Engineer: The target is importin beta-like SAD2 isoform X1 from Ipomoea nil, possibly just one domain of it, and the binder is a nanobody.

Target sequence: MNEVENEDLVSTLETIVDKFGEEMAPYALGLCQNLAAAFWKCINTAEADDPGALAAVGCLRAISTILESVSRLPHLFEQIEPTLFPIMRRMLTSDGQDVYEEVLEIVSYMTFYSPKISMNMWSLWPLMMEALADGAIDYFPNILVPLDNYMSRSTEHDLNYHG

Starting nanobody: QVQLQESGGGLVQAGGSLRLSCAASGNTLSIKALGWYRQAPGKEREFVAAIIPSGSTYYADSVKGRFTISRDNAKNTVYLQMNSLKPEDTAVYYCASLVRRYWGQGTQVTVSS

Folding the sequences together gives this model.
């Protein structure tokens, strides 16, 4: 599938998600699973060819659209997290420079809307700090929201962990 | 879909003030974290100011002390109060989501000497 076809598919999915809103809830997990699988295919194929980066961006943007559409259903975020966590973990390293903004977008939704931040999600904090220190300063405005989300929840984490 | 509408731009003499507004539609995280960017002719778009869900504010060094960002949650509107304007502040100012890639159409600010 070429980049133009992937962009058309992503744009079409975004239109459908926008039109149906929360009626997408029964399908949100399955769609995220399919989009995550497509993302990994793009990334693994891109090792041999650079054009996969644009398709990977499209997959992540579609995931974000789904997360926004189900934002009033916090328990879905807990169900979707296992599918997205490996992506966030891998791409918050130097491997993910081409998709860093899109990954931070997903982290923002996960940390804002989930009922609580899981231990897996907390493990992303040092990765974000390392990425910022390693020269992700050009993404400073984009990292503000997920950092704010983590800091707003830090008292809950300290109480659960130390308390 | 999120819509962002800027207003309040115009022509002002150096040392003057303007207040920009950004009215946002929607009720998701994407409108709870808004910022201002600006682009002068022949230059790259640059960050100006942001307000995030906690209410914390952030500013580029070039505008600290002169610009103030604020939010009216009842109106879903973010404001940029620009004081002590300089000719270097001349640019198109864009309201944007810090979470999603939603941009307004921009509003021109021109500061004459």
């Amino acid at each position: 599938m070429n980049e133009v076809e992937n962009e058309d598919l992503v744009s079409t999915l975004e239109t459908i998600v926008d039109k149906f809103g929360e009626e997408m809830a029964p399908y949100a997990l399955g769609l995220c699973q399919n989009l995550a699988a497509a993302f990994w295919k793009c990334i693994n194929t891109a090792e041999a060819d650079d054009p996969g980066a644009l398709a990977a961006v499209g997959c992540l943007r579609a995931i974000s659209t789904i997360l926004e559409s189900v934002s009033r259903l916090p328990h879905l975020f807990e169900q979707i997290e296992p599918t997205l966590f490996p992506i966030m973990r891998r791409m918050l390293t130097s491997d993910g420079q081409d998709v860093y903004e899109e990954v931070l977008e997903i982290v923002s939704y996960m940390t804002f809307y989930s009922p609580k931040i899981s231990m897996n999600m907390w493990s992303l904090w040092p990765l974000m700090m390392e990425a910022l220190a390693d020269g992700a300063i050009d993404y400073f405005p984009n990292i503000l929201v997920p950092l704010d989300n983590y800091m707003s929840r830090s008292t809950e984490h300290d109480l659960n962990y130390h308390g | 879909q999120v819509q962002l509408q800027e207003s309040g731009g115009g022509l002002v003499q150096a040392g003057g003030s303007l207040r920009l507004s950004c009215a946002a539609s929607g009720n998701t995280l994407s409108i709870k974290a808004l910022g201002w960017y600006r682009q002068a002719p022949g230059k790259e778009r640059e960050f100006v100011a942001a307000i995030i869900p906690s209410g914390s504010t952030y500013y580029a060094d070039s505008v600290k002390g002169r610009f103030t960002i604020s939010r009216d949650n009842a109106k879903n509107t973010v404001y940029l109060q620009m004081n002590s304007l300089k000719p270097e502040d001349t640019a198109v100012y864009y309201c944007a989501s810090l979470v999603r890639r939603y941009w307004g159409q921009g509003t021109q600010v021109t500061v004459s000497s």

What is the site like?

Analyst: It is mostly helical, mixing acidic residues with aromatic and aliphatic ones. All structures and binding effects here are computed predictions rather than laboratory measurements. Numbering runs sequentially along each chain, without an antibody scheme, and every replacement is in the binder.

Engineer: Arg100 in CDR3 forms salt bridges with target Glu68 and Glu105, hydrogen-bonds to Thr65 and rests against Ser64 and Tyr109. Would Arg100→Ile be an upgrade?

Analyst: No, a predicted downgrade. Ile100 touches only target Glu105, and binder Ser30 loses its hydrogen bond. This acidic patch probably favors a long, positively charged side chain.

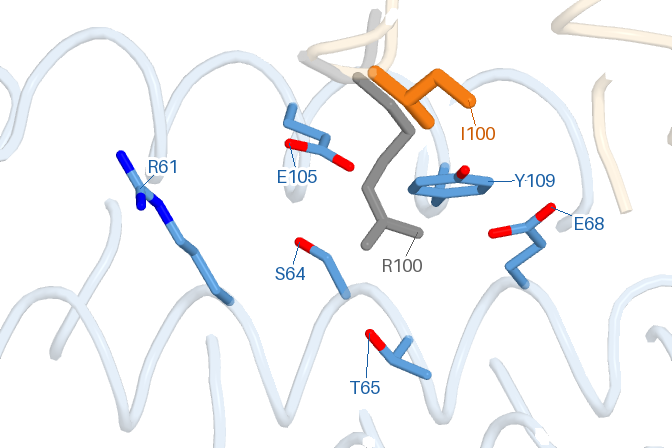
Arg100→Ile, with the old side chain gray, the new one orange, and target residues including Thr65, Glu68 and Glu105 blue. Throughout, dashed lines are the polar contacts of just the one model drawn; a bond that most other predictions lack is treated as absent in the text.

Engineer: Ser30 in CDR1 hydrogen-bonds to target Glu68, a partner it shares with Arg100. Does Ser30→Tyr + Arg100→Ser reduce affinity?

Analyst: Yes, predicted affinity falls sharply, and the binder can no longer be placed reliably. Losing arginine's charge is a plausible cause, but this round cannot separate the replacements.

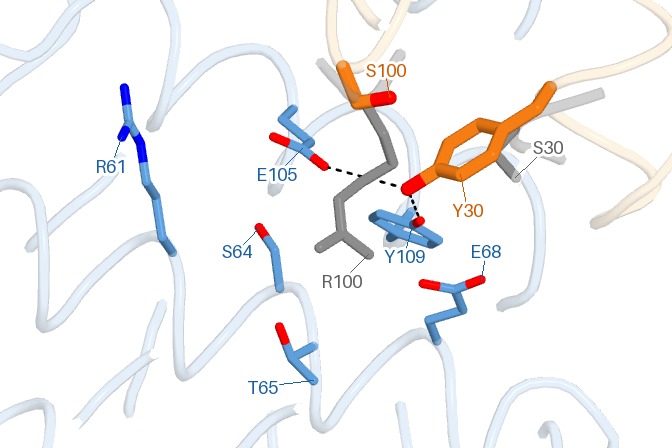
Ser30→Tyr + Arg100→Ser, with target Glu68, Glu105 and Tyr109.

Engineer: Leu98 in CDR3 lies against target Val145. Would changing it along with that hydrogen-bonding serine, as Ser30→Asp + Leu98→Glu, hurt the binder's grip?

Analyst: Yes, modelled binding weakens greatly, with no dependable docking arrangement. Both add negative charge near an acidic surface, and one removes a hydrophobic side chain, so either could be responsible.

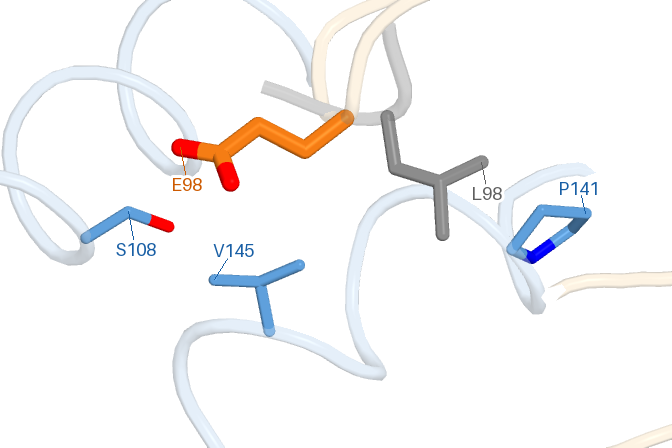
Leu98→Glu laid onto the earlier pose, with target Ser108, Pro141 and Val145.

Engineer: Ile52 in CDR2 touches target Asp148. Suppose someone swaps in Ile52→Leu. Is that an upgrade?

Analyst: Yes, a predicted upgrade, and it becomes the current lead. Leu52 keeps that contact and reaches target Leu144, while binder Leu98 gains target Pro141. Leucine branches farther from the backbone, which may fit this surface better.

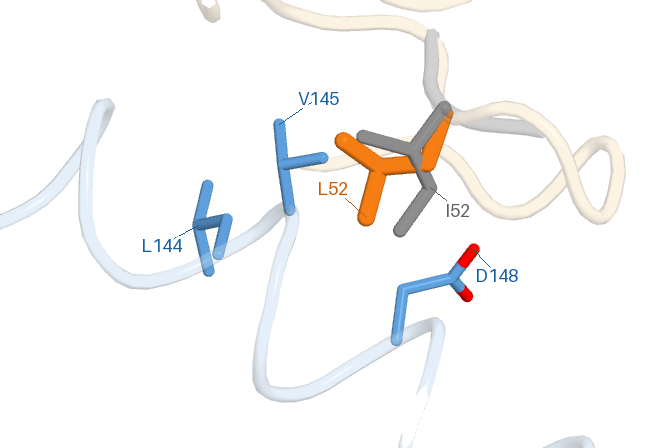
Ile52→Leu, with target Leu144, Val145 and Asp148.

Engineer: Leu29 in CDR1 nestles among target Ser108, Tyr109, Phe112 and Tyr113, its backbone hydrogen-bonding to Tyr113. Does Leu29→Asp reduce affinity?

Analyst: Yes, computed affinity drops far below the current lead's, and the binder's position becomes uncertain. Burying a charge in that largely aromatic pocket is probably costly.

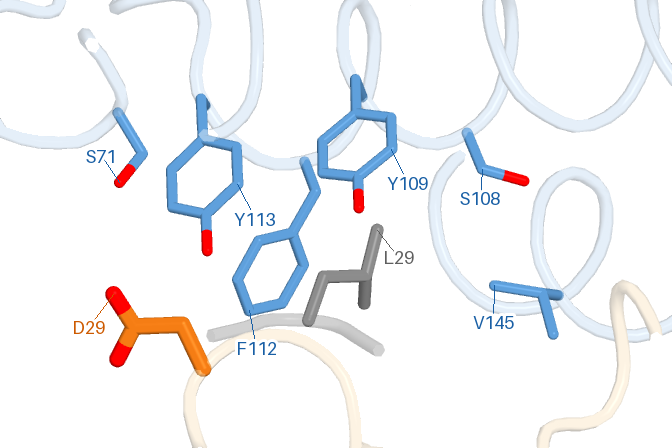
Leu29→Asp laid onto the earlier pose, with target Tyr109, Phe112 and Tyr113.

Engineer: Ser30 still bonds to target Glu68, and Leu52 meets target Leu144 and Asp148. Would Ser30→Arg + Leu52→Phe hurt the grip?

Analyst: Yes, it is expected to weaken severely, with no trustworthy pose to inspect. Arginine might seem suited to a nearby glutamate, but both side chains grow and either could crowd the interface.

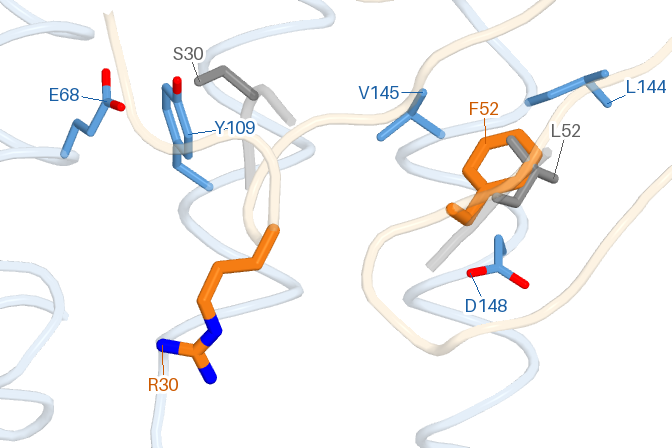
Ser30→Arg + Leu52→Phe, with target Glu68, Leu144 and Asp148.

Engineer: Ser54 in CDR2 hydrogen-bonds to target Asp148 through both backbone and side chain, while Ser30 holds target Glu68. Would Ser30→Thr + Ser54→Leu be an upgrade?

Analyst: No, a modelled downgrade. Thr30 keeps its bond, but Leu54 only grazes target Asp148 and Ser152, and binder Thr28 lets go of target Glu68. The lost Asp148 bonds are a likely cause, though neither replacement is isolated.

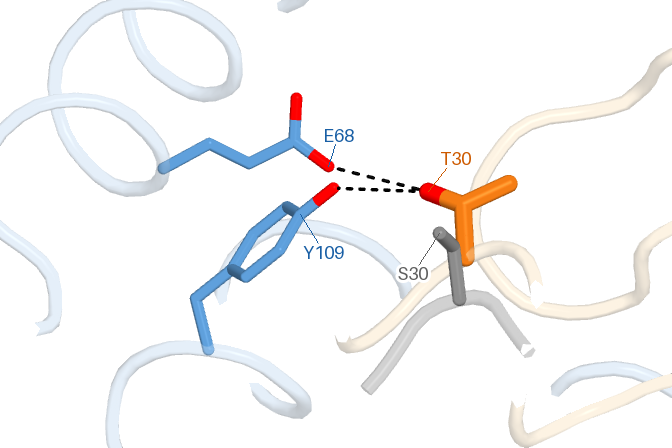
Ser30→Thr, with target Glu68 and Tyr109.

Engineer: Tyr58 in CDR2 leans on target Leu144. Does Tyr58→Phe reduce affinity?

Analyst: No, predicted affinity stays about the same, and the current lead keeps tyrosine. Phe58 makes the same contact, suggesting that the hydroxyl adds little.

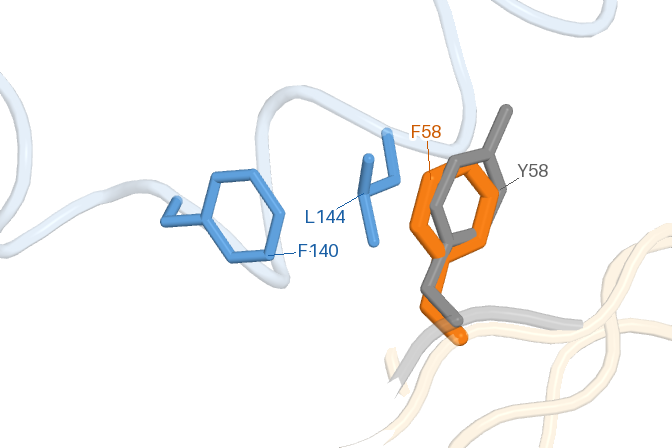
Tyr58→Phe, with target Phe140 and Leu144.

Engineer: Thr28 and Ser30 in CDR1 both hydrogen-bond to target Glu68. Would Thr28→Pro + Ser30→Leu hurt the grip?

Analyst: No, it is predicted to improve, and both join the current lead. Pro28 merely brushes target Tyr113, as Leu30 does target Glu68 and Tyr109. Elsewhere, binder Gln1 gains contact with target Asp18 and a backbone hydrogen bond to Glu68, which binder Asn27 now also touches. Some packing is lost, including binder Val99 against target Tyr109. The benefit may come from a reshaped loop, but neither replacement can take sole credit.

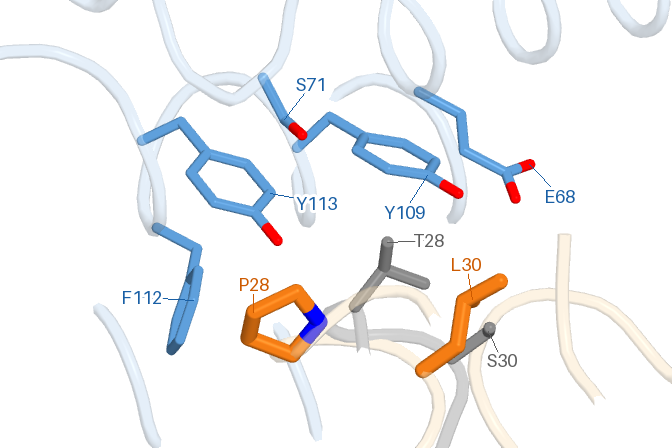
Thr28→Pro + Ser30→Leu, with target Glu68, Tyr109 and Tyr113.

Engineer: Ile31 in CDR1 has no lasting target contact, while Tyr102 in CDR3 now hydrogen-bonds to target Glu68. Suppose someone swaps in Ile31→Val + Tyr102→His. Is that an upgrade?

Analyst: Yes, a computed upgrade, and both are carried forward. Neither new residue touches the target consistently, although binder Leu98 gains target Asn142. The contacts do not really explain this improvement.

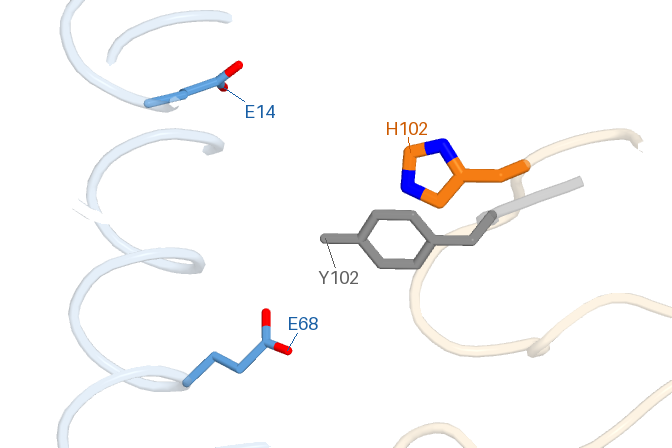
Tyr102→His, with target Glu14 and Glu68.

Engineer: Pro53 in CDR2 sits against target Phe112. Does Pro53→Gly reduce affinity?

Analyst: Yes, it reduces predicted affinity. Gly53 only skims target Asp148, and binder Leu52 loses target Val145. A new salt bridge from binder Lys32 to target Asp148 does not make up the difference. Proline's ring probably supplies both packing and a useful loop shape.

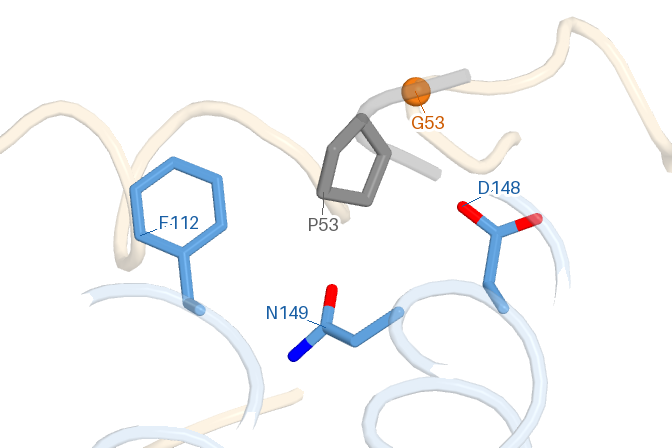
Pro53→Gly, with target Phe112, Asp148 and Asn149.

Engineer: Leu98 now contacts target Pro141, Asn142 and Val145, and Tyr58 still meets target Leu144. Would Tyr58→Phe + Leu98→Phe hurt the grip?

Analyst: Yes, modelled binding is far weaker. Phe58 keeps its contact, but Phe98 retains only target Pro141, and binder Arg100 loses a salt bridge it has by now formed with target Glu14. Since Tyr58→Phe alone is roughly neutral in an earlier round, the bulky ring at 98 is the likelier cause.

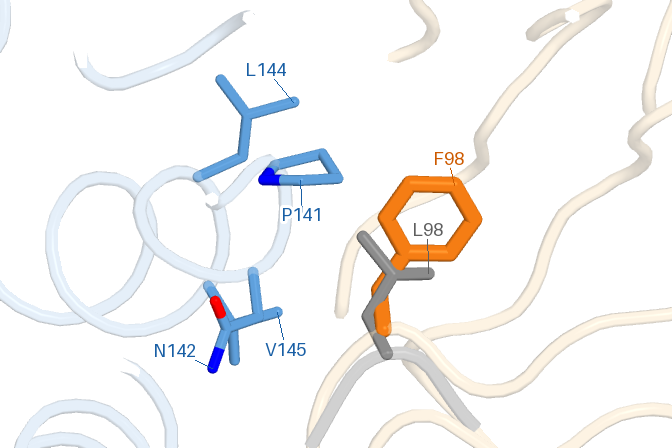
Leu98→Phe, with target Pro141, Asn142 and Val145.

Engineer: Leu30 makes only glancing contact with target Glu68 and Tyr109. Would Leu30→Phe be an upgrade?

Analyst: No, a predicted downgrade. Phe30 finds no stable contact, and hydrogen bonds from binder Gln1 to target Glu68 and from binder Asn27 to target Ser71 disappear, although Asn27 bonds to Glu68 instead. The ring may unsettle its neighbors.

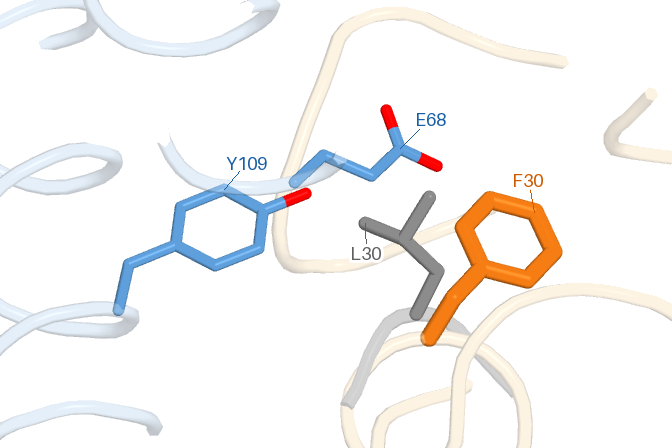
Leu30→Phe, with target Glu68 and Tyr109.

Engineer: Ala33 in CDR1 touches target Val145. Does Ala33→Asn reduce affinity?

Analyst: No, computed affinity is about unchanged, so alanine stays. Asn33 still touches that valine, while nearby packing shifts. There seems to be room for a slightly larger residue, with no net benefit.

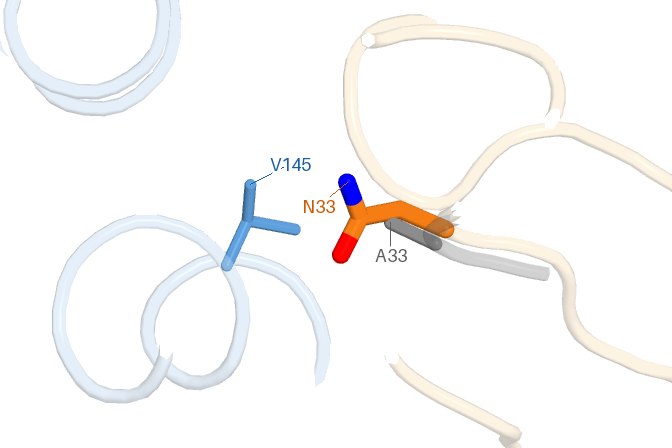
Ala33→Asn, with target Val145.

Engineer: Returning to Pro53 and its contact with target Phe112, would Pro53→Phe hurt the grip?

Analyst: Yes, binding is expected to weaken. Phe53 keeps that contact and adds a backbone hydrogen bond to target Asp148. However, binder Leu52 loses target Val145, and binder Arg100 trades its links to target Glu14 and Arg61 for one to Glu68. With both glycine and phenylalanine doing worse, proline's backbone constraint probably matters.

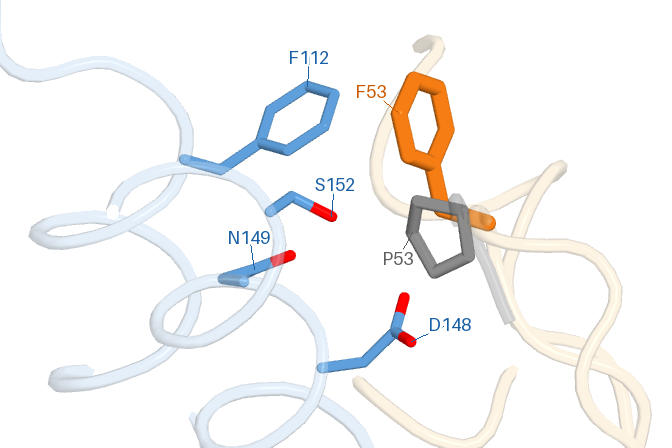
Pro53→Phe, with target Phe112, Asp148 and Ser152.

Engineer: Which design comes out best overall?

Analyst: The one carrying Thr28→Pro + Ser30→Leu + Ile31→Val + Ile52→Leu + Tyr102→His. It is predicted to bind far better than the starting nanobody, with a confidently modelled interface.

Final sequence: QVQLQESGGGLVQAGGSLRLSCAASGNPLLVKALGWYRQAPGKEREFVAAILPSGSTYYADSVKGRFTISRDNAKNTVYLQMNSLKPEDTAVYYCASLVRRHWGQGTQVTVSS

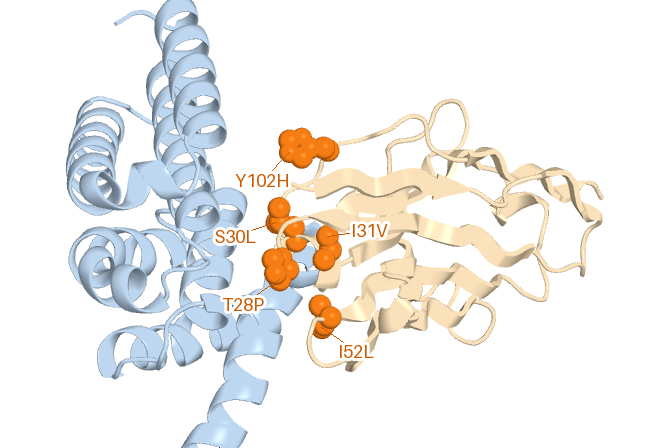
The whole final complex, with the target pale blue, the binder pale orange and side chains that differ from the start as orange spheres.

Engineer: So what does this target want from a binder?

Analyst: The predictions favor positive charge facing the acidic patch: binder Arg100 pairs with target Glu14 and Glu105, and binder Arg101 with target Glu101. They also favor well-fitting hydrophobic side chains, with Leu29 among target Tyr109, Phe112 and Tyr113, Leu52 on target Leu144 and Val145, and Leu98 on target Pro141 and Val145.

In CDR2, they favor a rigid Pro53 beside target Phe112, a small hydrogen-bonding Ser54 at target Asp148, and either tyrosine or phenylalanine at 58. Binder Pro28 with Leu30, and Val31 with His102, help as pairs despite little direct contact.

They argue against removing the charge at binder position 100, putting an acid at 29, or giving up proline at 53. Phenylalanine is disfavored at 30 and probably at 98. Acids at 30 or 98 and a ring at 52 also look risky, though that evidence comes only from combined replacements.